Substitutions in a minibinder against Antigen 84, one variant after another

The target was Antigen 84 from Pseudoclavibacter, possibly a single domain of the full protein.
Target sequence: MRHRRFNVRSEDVRTKRFNALKFDGCYDVREVDQFLDQAAAALEGHENGEPDQAQIVTAHEVEAVKFTSRVYERGYSAQEVDVFLEELATALGSYESETGAEGVADA
Starting binder sequence: SDQETIRAYKAELAFYVSEMDYLLANGVAESEPEYQAVESKFLVVQEAFKKFLTEYHYRRRQGPARGEPDQ

In silico complex, binder last:
């Protein structure tokens, strides 16, 4: 069910916390936060049946997003962000194809 | 390899950090040309490493779908 174990919800995005690191595995905090704010709004749009809001961020845009890396500066763990982005793209992709278009209906 | 490149960047940056620490410990202020010369070298390498890592992390997110197996 989208609300619990299988799909990320807008609330999950808003409460997600990443480890802050100071070495080679980090993304710029402001860029990540700004993107995730928009992604949360898009998920909320899907959750509320608001198609204009839902299109703010697409699964493709999540897959294509590029964040500036930080070195010897504080940033979010790139590994943790990348794992979360995969979950986020999956959730958005499911909404975009929600009517059973994934493997259950016709793979 | 990417791992050797990462190690080399890390080692070079650590070297410049230790040089800057040494200068501070010997009374050279951050505003003095001797310190700023080392700092400039650090910043050049830092920028190069940031550019490398930006592309490296992006490729790892895209790469399995683009032609390389994920690890």
């Amino acid at each position: 069910m989208r609300h619990r174990r299988f799909n990320v919800r807008s609330e999950d995005v808003r409460t997600k916390r990443f480890n802050a690191l100071k070495f080679d595995g980090c993304y710029d905090v402001r860029e990540v936060d700004q993107f995730l704010d928009q992604a949360a709004a898009a998920l909320e749009g899907h959750e509320n049946g608001e198609p204009d809001q839902a299109q703010i961020v697409t699964a493709h845009e999540v897959e294509a997003v590029k964040f500036t890396s930080r070195v010897y500066e504080r940033g979010y763990s790139a590994q943790e962000v990348d794992v979360f982005l995969e979950e986020l793209a999956t959730a958005l992709g499911s909404y975009e194809s929600e009517t059973g278009a994934e493997g259950v209906a016709d793979a | 390899s990417d791992q050797e490149t990462i190690r080399a960047y890390k080692a070079e940056l650590a070297f410049y950090v230790s040089e800057m620490d040494y200068l501070l410990a010997n009374g050279v202020a951050e505003s003095e040309p001797e310190y700023q010369a080392v700092e400039s070298k650090f910043l050049v390498v830092q920028e190069a490493f940031k550019k490398f890592l930006t592309e490296y992390h992006y490729r790892r997110r895209q790469g399995p779908a683009r032609g390389e197996p994920d690890q």
Every structure and every binding outcome here was computed; nothing was measured.

Modeling suggested that, upon L53R, the binder lost affinity for the target, and by a large margin. Leu53 sits on the binder's second helix, where its backbone hydrogen-bonded to the target's Ser69. With arginine there, the interface was no longer predicted with confidence. A likely reason is that a long, charged side chain was hard to accommodate where a greasy one had been. The starting design remained the running best.

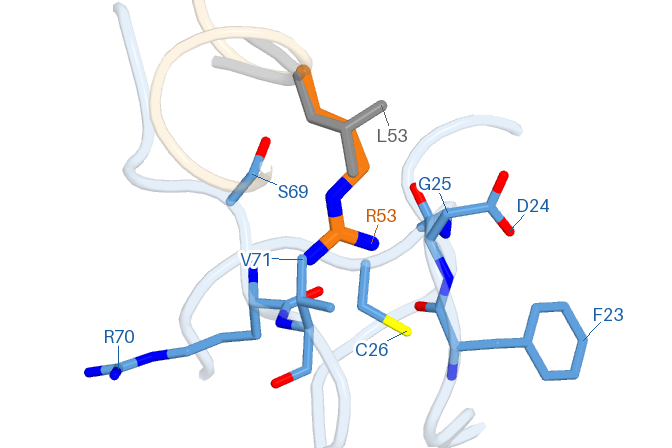
L53R, with the old side chain in gray, the new one in orange and target residues in blue, including Asp24, Ser69, Arg70 and Val71. In every panel, a dashed line is a polar contact in that particular model; the text counts only contacts that most of the models share.

Computed E55K vs. the running best; outcome strongly negative for binding. Glu55, also on the second helix, formed a salt bridge with the target's Lys66. The substitution put a positive charge opposite another positive charge, and no trustworthy placement of the new lysine came out of the modeling. Repulsion in place of attraction probably accounts for the drop. Glu55 stayed.

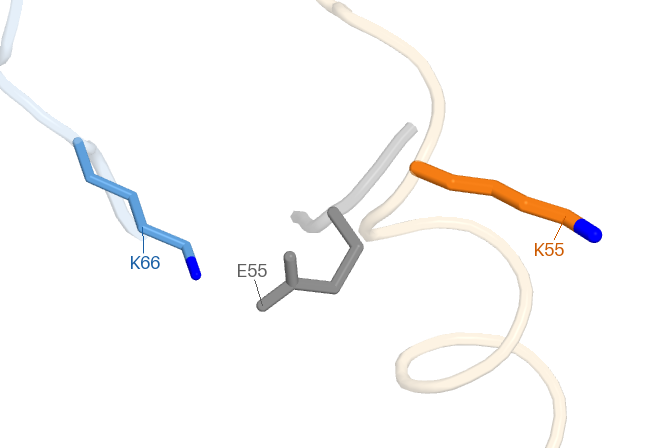
E55K, shown with the target's Lys66.

Put simply, L53M/Y58D was predicted to make this binder stick to the target less tightly, a clear loss. Before the change, the backbone of Leu53 bonded to the target's Ser69 and the ring of Tyr58 lay against the target's Lys66. Neither new residue could be placed reliably. Aspartate has no ring to cover Lys66, which may have hurt, but the two substitutions came together and the loss can't be assigned to either. Both were dropped.

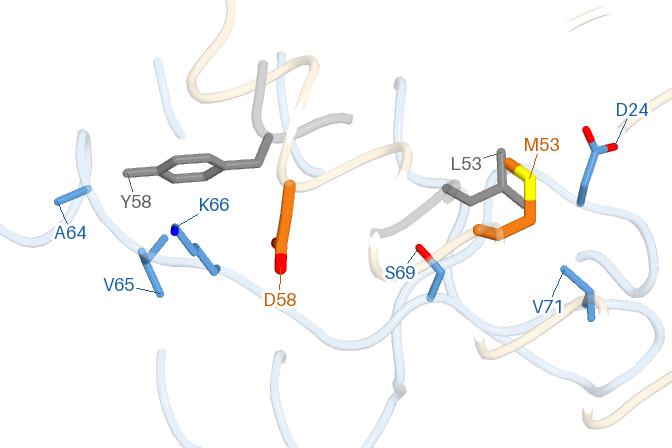
L53M and Y58D, shown with target residues including Val65, Lys66 and Ser69.

Bearing the T54P/R61L substitutions, the binder was predicted to bind the target much less strongly. Thr54 had touched the target's Lys66 and hydrogen-bonded to Ser69 through both its backbone and its side chain. Arg61 had reached the backbones of Glu63 and Val65, formed a salt bridge with Asp82, and lain against Val65, Asp82 and Leu85. The model gave no dependable position for either replacement. Leucine can't form the salt bridge and proline tends to disrupt helices, so either change could have done the damage. The starting design still stood.

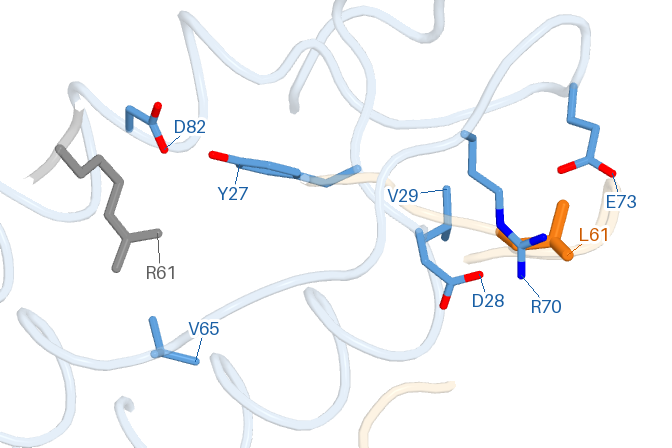
R61L, shown with target residues including Tyr27, Val65 and Asp82.

It is Q46R/P64R whose consequences for predicted binding are reported here: binding improved. Gln46 had hydrogen-bonded to the backbone of the target's Val71; Arg46 instead lay against Val71 and Glu73 and formed a salt bridge with Glu73. Pro64 had no steady contact, while Arg64 formed a salt bridge with Glu86. Tyr58 also picked up contact with Ala64. Two new pairings with acidic target residues are a plausible cause, though the shares of the two arginines weren't separated. Both were carried forward in the new running best.

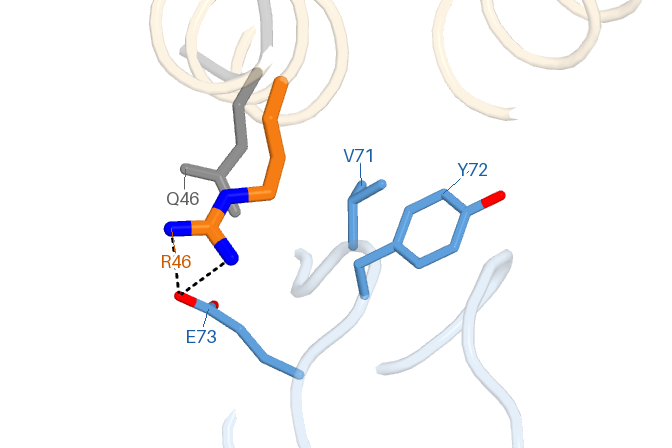
Q46R, shown with the target's Val71, Tyr72 and Glu73.

If F42Q is introduced into the binder, binding to the target is expected to weaken, and sharply. Phe42, on the second helix, had packed against the target's Tyr72. The glutamine could not be placed with any confidence. It is polar and lacks an aromatic ring, so it was probably a poor partner for Tyr72. Phe42 was kept.

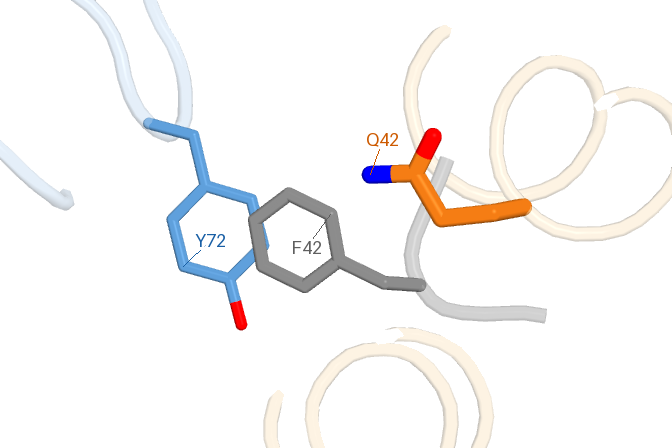
F42Q, shown with the target's Tyr72.

Modeling suggested that, upon F49W, the binder lost affinity for the target, a clear step down. Phe49 had sat against the target's Val71, and Trp49 still did. Elsewhere, Arg61 gained a hydrogen bond to Tyr27, while Lys10 on the first helix lost its contact with Asp24. Tryptophan's extra bulk may have disturbed the neighborhood, but the contacts don't really explain the result. Phenylalanine stayed for now.

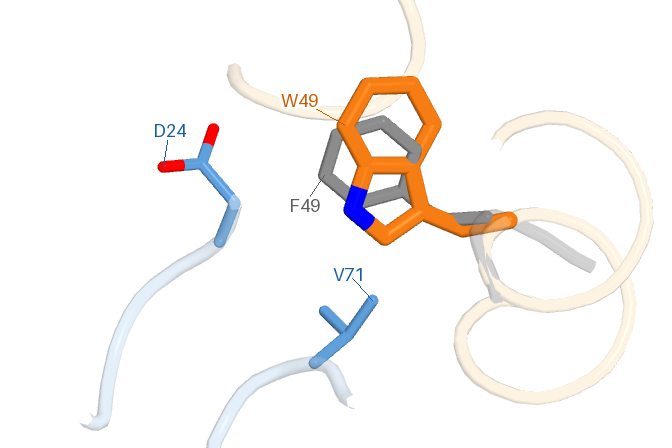
F49W, shown with the target's Asp24 and Val71.

Computed R61I/R64H vs. the running best; outcome strongly negative for binding. Arg61 had bonded to the backbones of Val62, Glu63 and Val65, formed a salt bridge with Asp82, and packed on Val65, Asp82 and Leu85. Arg64 had its salt bridge with Glu86. Neither replacement settled into a believable position. Isoleucine has neither charge nor hydrogen-bonding groups on its side chain, a likely handicap here, although the histidine may have contributed. Both arginines remained.

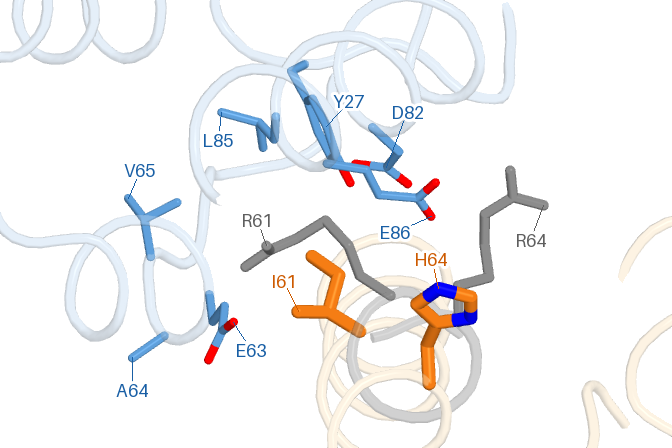
R61I and R64H, shown with target residues including Glu63, Val65, Asp82 and Glu86.

Put simply, K50I was predicted to make this binder stick to the target more tightly. Lys50 had been a mixed bag: it packed on the target's Arg70 and Val71 and paired with Glu73, but its charge also sat close to the like charge of Arg70. Ile50 kept only the contact with Val71. Ending the repulsion while keeping a greasy contact with valine may have outweighed the lost salt bridge. The isoleucine was carried forward.

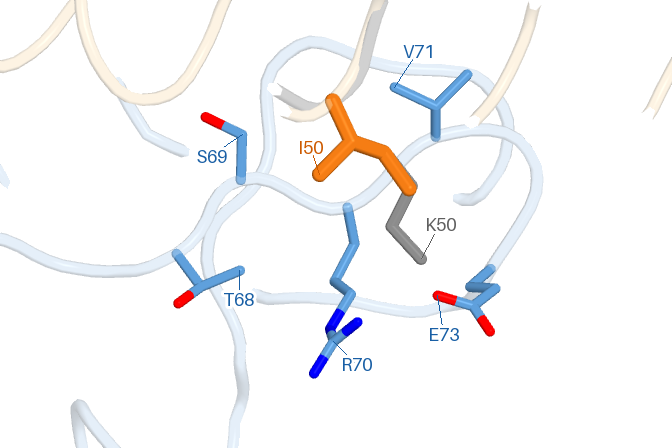
K50I, shown with target residues including Arg70, Val71 and Glu73.

Bearing the T54F substitution, the binder was predicted to bind the target much less strongly. Thr54 gave up both hydrogen bonds to Ser69, one from its backbone and one from its side chain. Phe54 packed on Lys66, Phe67 and Thr68 instead. Leu53 gained contact with Ser69 and Arg61 a hydrogen bond to Tyr27, but Tyr58 lost Val65 and Arg61 lost the backbone of Val62. Extra ring contact apparently didn't make up for the lost hydrogen bonding. Thr54 stayed.

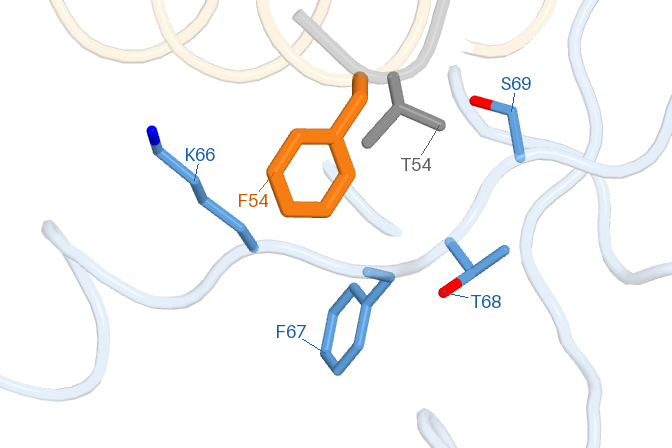
T54F, shown with the target's Lys66, Phe67, Thr68 and Ser69.

It is I50P whose consequences for predicted binding are reported here: binding worsened severely. Ile50 had packed on the target's Val71, and the proline replacing it had no reliably modeled place at the interface. Proline is a poor fit within a helix, so the likelier problem was the helix itself rather than one missing contact. Ile50 was retained.

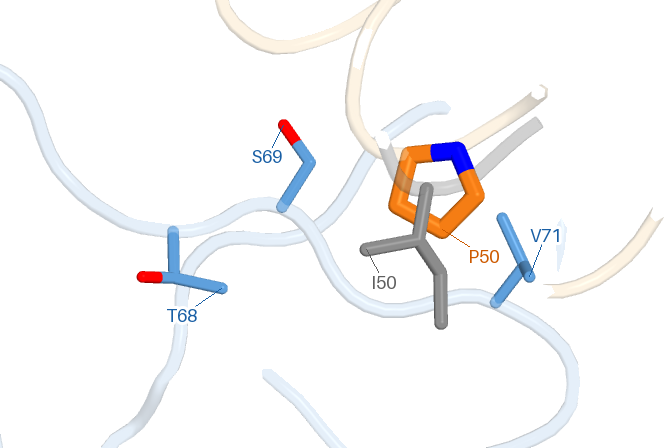
I50P, shown with the target's Thr68, Ser69 and Val71.

If E55K is introduced into the binder, now alongside Arg46, Ile50 and Arg64, binding to the target is expected to weaken, again by a wide margin. Glu55 still held its salt bridge with the target's Lys66, and the replacement lysine again had no confident placement. The same clash of like charges is the simplest reading, and the updated surroundings did not rescue it. Glu55 stayed.

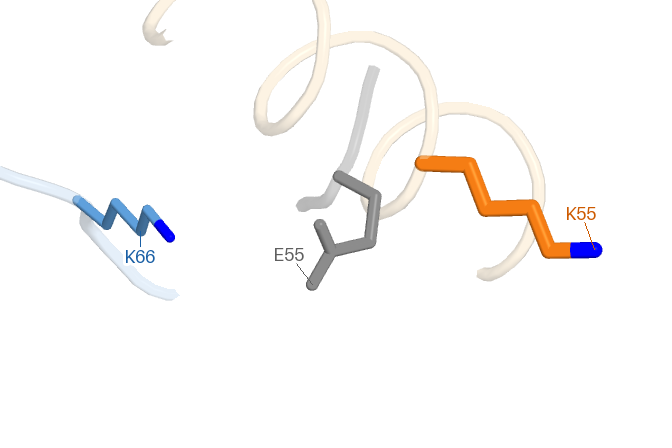
E55K in the updated binder, shown with the target's Lys66.

Modeling suggested that, upon H57Y, the binder gained affinity for the target. His57 had been packing on the target's Tyr27 alone. Tyr57 covered Gly25, Tyr27 and Ala78, though Arg61 lost its hydrogen bond to the backbone of Val62. The larger aromatic ring probably helped by covering more of this patch. Tyr57 joined the running best.

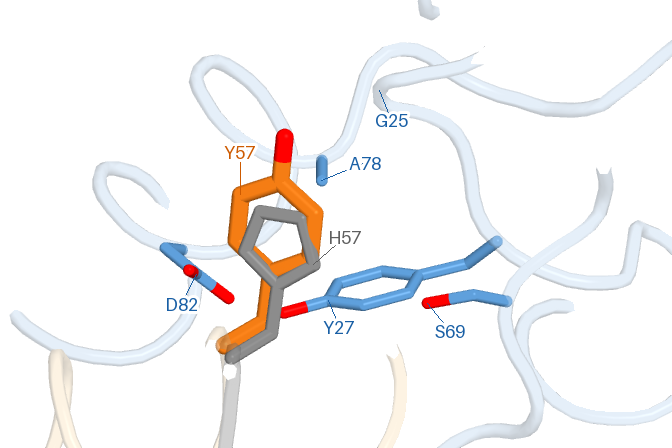
H57Y, shown with target residues including Gly25, Tyr27 and Ala78.

Computed Y58F vs. the running best; outcome roughly flat for binding. Tyr58 had packed on the target's Ala64, Val65 and Lys66, and Phe58 touched the same three. The only thing removed was a hydroxyl group, which evidently contributed little in the model. With no gain to bank, the tyrosine was kept.

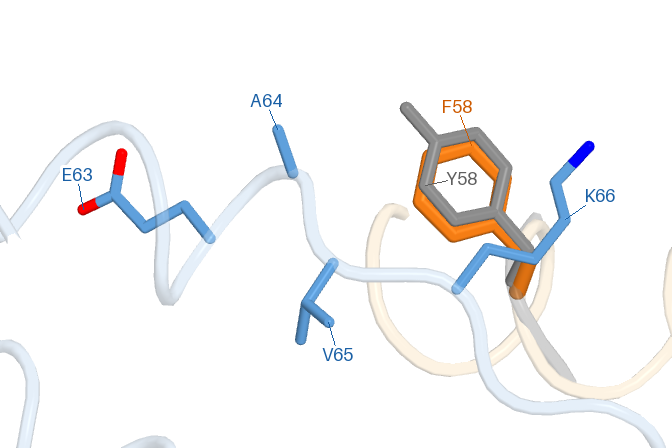
Y58F, shown with the target's Glu63, Ala64, Val65 and Lys66.

Put simply, Y58N was predicted to make this binder stick to the target less tightly, a clear loss. Asn58 kept only Lys66 from the tyrosine's contacts, adding a side-chain hydrogen bond to the backbone of Phe67. Arg61 regained the backbone of Val62, but Thr54 lost its packing on Lys66, Glu55 its salt bridge there, and Gln62 its bond to the backbone of Glu63. Without a ring at 58, the contacts around Lys66 seem to have loosened. Tyr58 stayed.

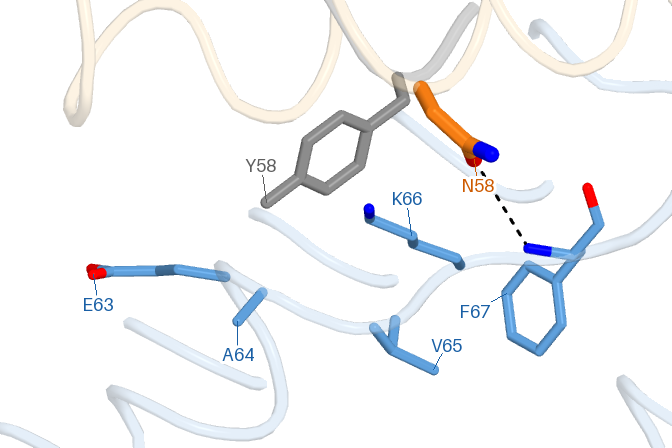
Y58N, shown with target residues including Ala64, Val65, Lys66 and Phe67.

Bearing the F42I/Y58D substitutions, the binder was predicted to bind the target much less strongly. Phe42 had packed on the target's Tyr72, and Tyr58 on Ala64, Val65 and Lys66. Neither replacement could be positioned convincingly. Both changes removed an aromatic ring, which may be the common thread, but their separate effects are unknown. The running best was unchanged.

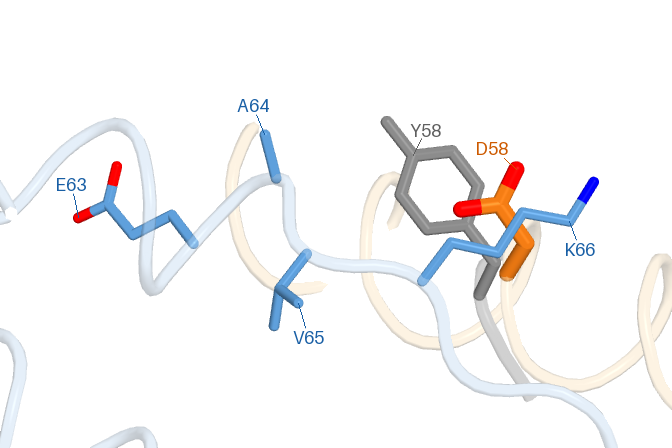
Y58D, shown with the target's Glu63, Ala64, Val65 and Lys66.

It is F49Y/Q62L whose consequences for predicted binding are reported here: binding improved. Tyr49 kept the packing on the target's Val71 and added both contact and a hydrogen bond with Asp24. Leu62 gave up the glutamine's hydrogen bond to the backbone of Glu63 and was left with only marginal contact. The new bond to Asp24 is the likelier source of the gain, but the pair was never split. Both were carried forward.

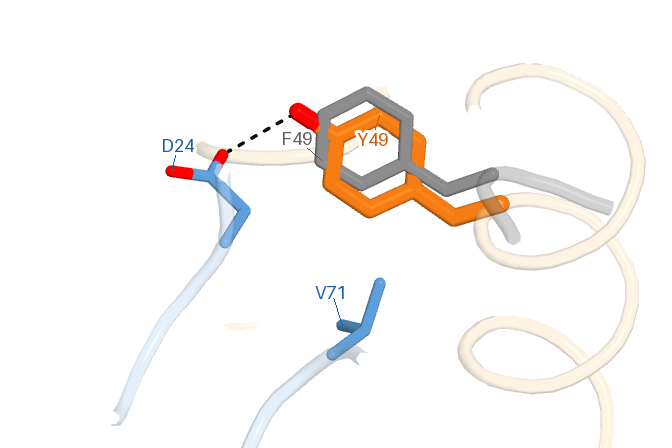
F49Y, shown with the target's Asp24 and Val71.

If K10R/L13F is introduced into the binder, binding to the target is expected to weaken, a clear loss. Both positions are on the first helix. Arg10 formed a salt bridge with Asp24 and packed on Phe23, where Lys10 had made only slight contact with Asp24. Phe13 moved onto Phe23 and Val71, giving up the leucine's packing on Tyr72. Arg46 even gained a bond to the backbone of Val71 and a salt bridge with Glu73. The longer contact list doesn't explain the loss; giving up Tyr72 is one possibility. Neither substitution was kept.

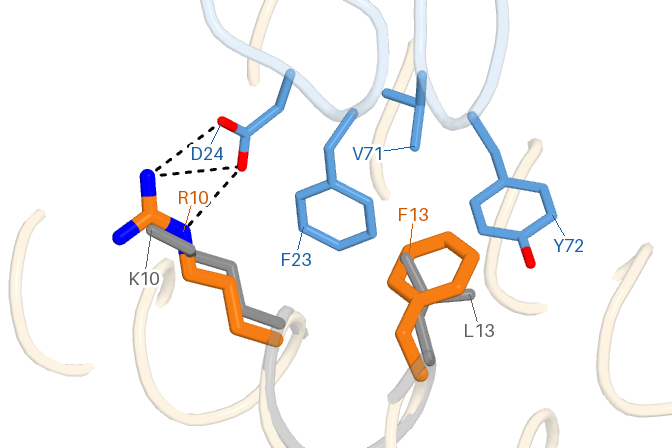
K10R and L13F, shown with the target's Phe23, Asp24, Val71 and Tyr72.

The overall best was therefore the binder carrying Q46R, F49Y, K50I, H57Y, Q62L and P64R, predicted to bind far better than the starting design.
Final binder sequence: SDQETIRAYKAELAFYVSEMDYLLANGVAESEPEYQAVESKFLVVREAYIKFLTEYYYRRRLGRARGEPDQ

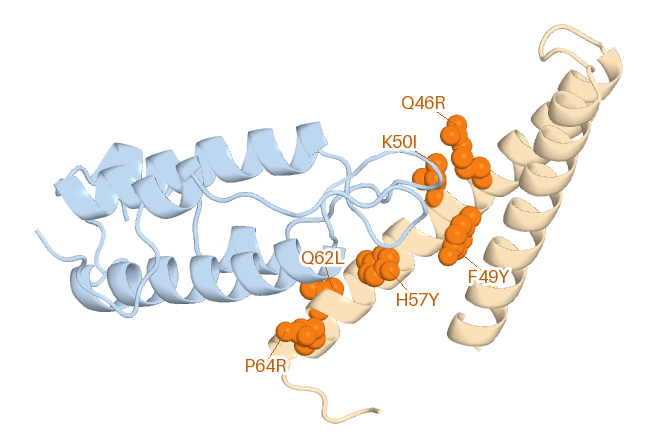
The whole final complex, with the target in pale blue, the binder in pale orange and the substituted side chains as orange spheres.

So what does this target want from a binder? The predictions favor a second helix that does most of the work. At its center, Glu55 should stay acidic to meet the target's Lys66; lysine failed there both times. Thr54 is best left as the small, hydrogen-bonding partner of Ser69, since phenylalanine was much worse. Position 58 wants an aromatic ring over Val65 and Lys66: tyrosine and phenylalanine were equivalent, while asparagine lost ground.

Around Val71 and Tyr72, the predictions favor greasy or aromatic side chains. Phe42 suits Tyr72, and glutamine did not. Ile50 suits Val71 better than lysine did. At 49, tyrosine looks good because it can also reach Asp24, though it was only tried together with Q62L; tryptophan was worse. Tyr57 is favored over histidine against Gly25, Tyr27 and Ala78. On the first helix, Leu13 and Val17 pack on Tyr72 and are reasonable to keep, though Val17 was never varied.

Toward the end of the second helix, arginine at 61 appears valuable beside Val65, Asp82 and Leu85, and arginine at 64 can pair with Glu86. The evidence is softer here, because changes at both positions always came with another substitution. The same goes for Arg46.

Things to avoid, on these predictions: positive charge facing Lys66, arginine at 53, proline at 50, and loss of the aromatic ring at 58. Adding contacts isn't a goal in itself either, since T54F and K10R/L13F both gained some and still came out worse.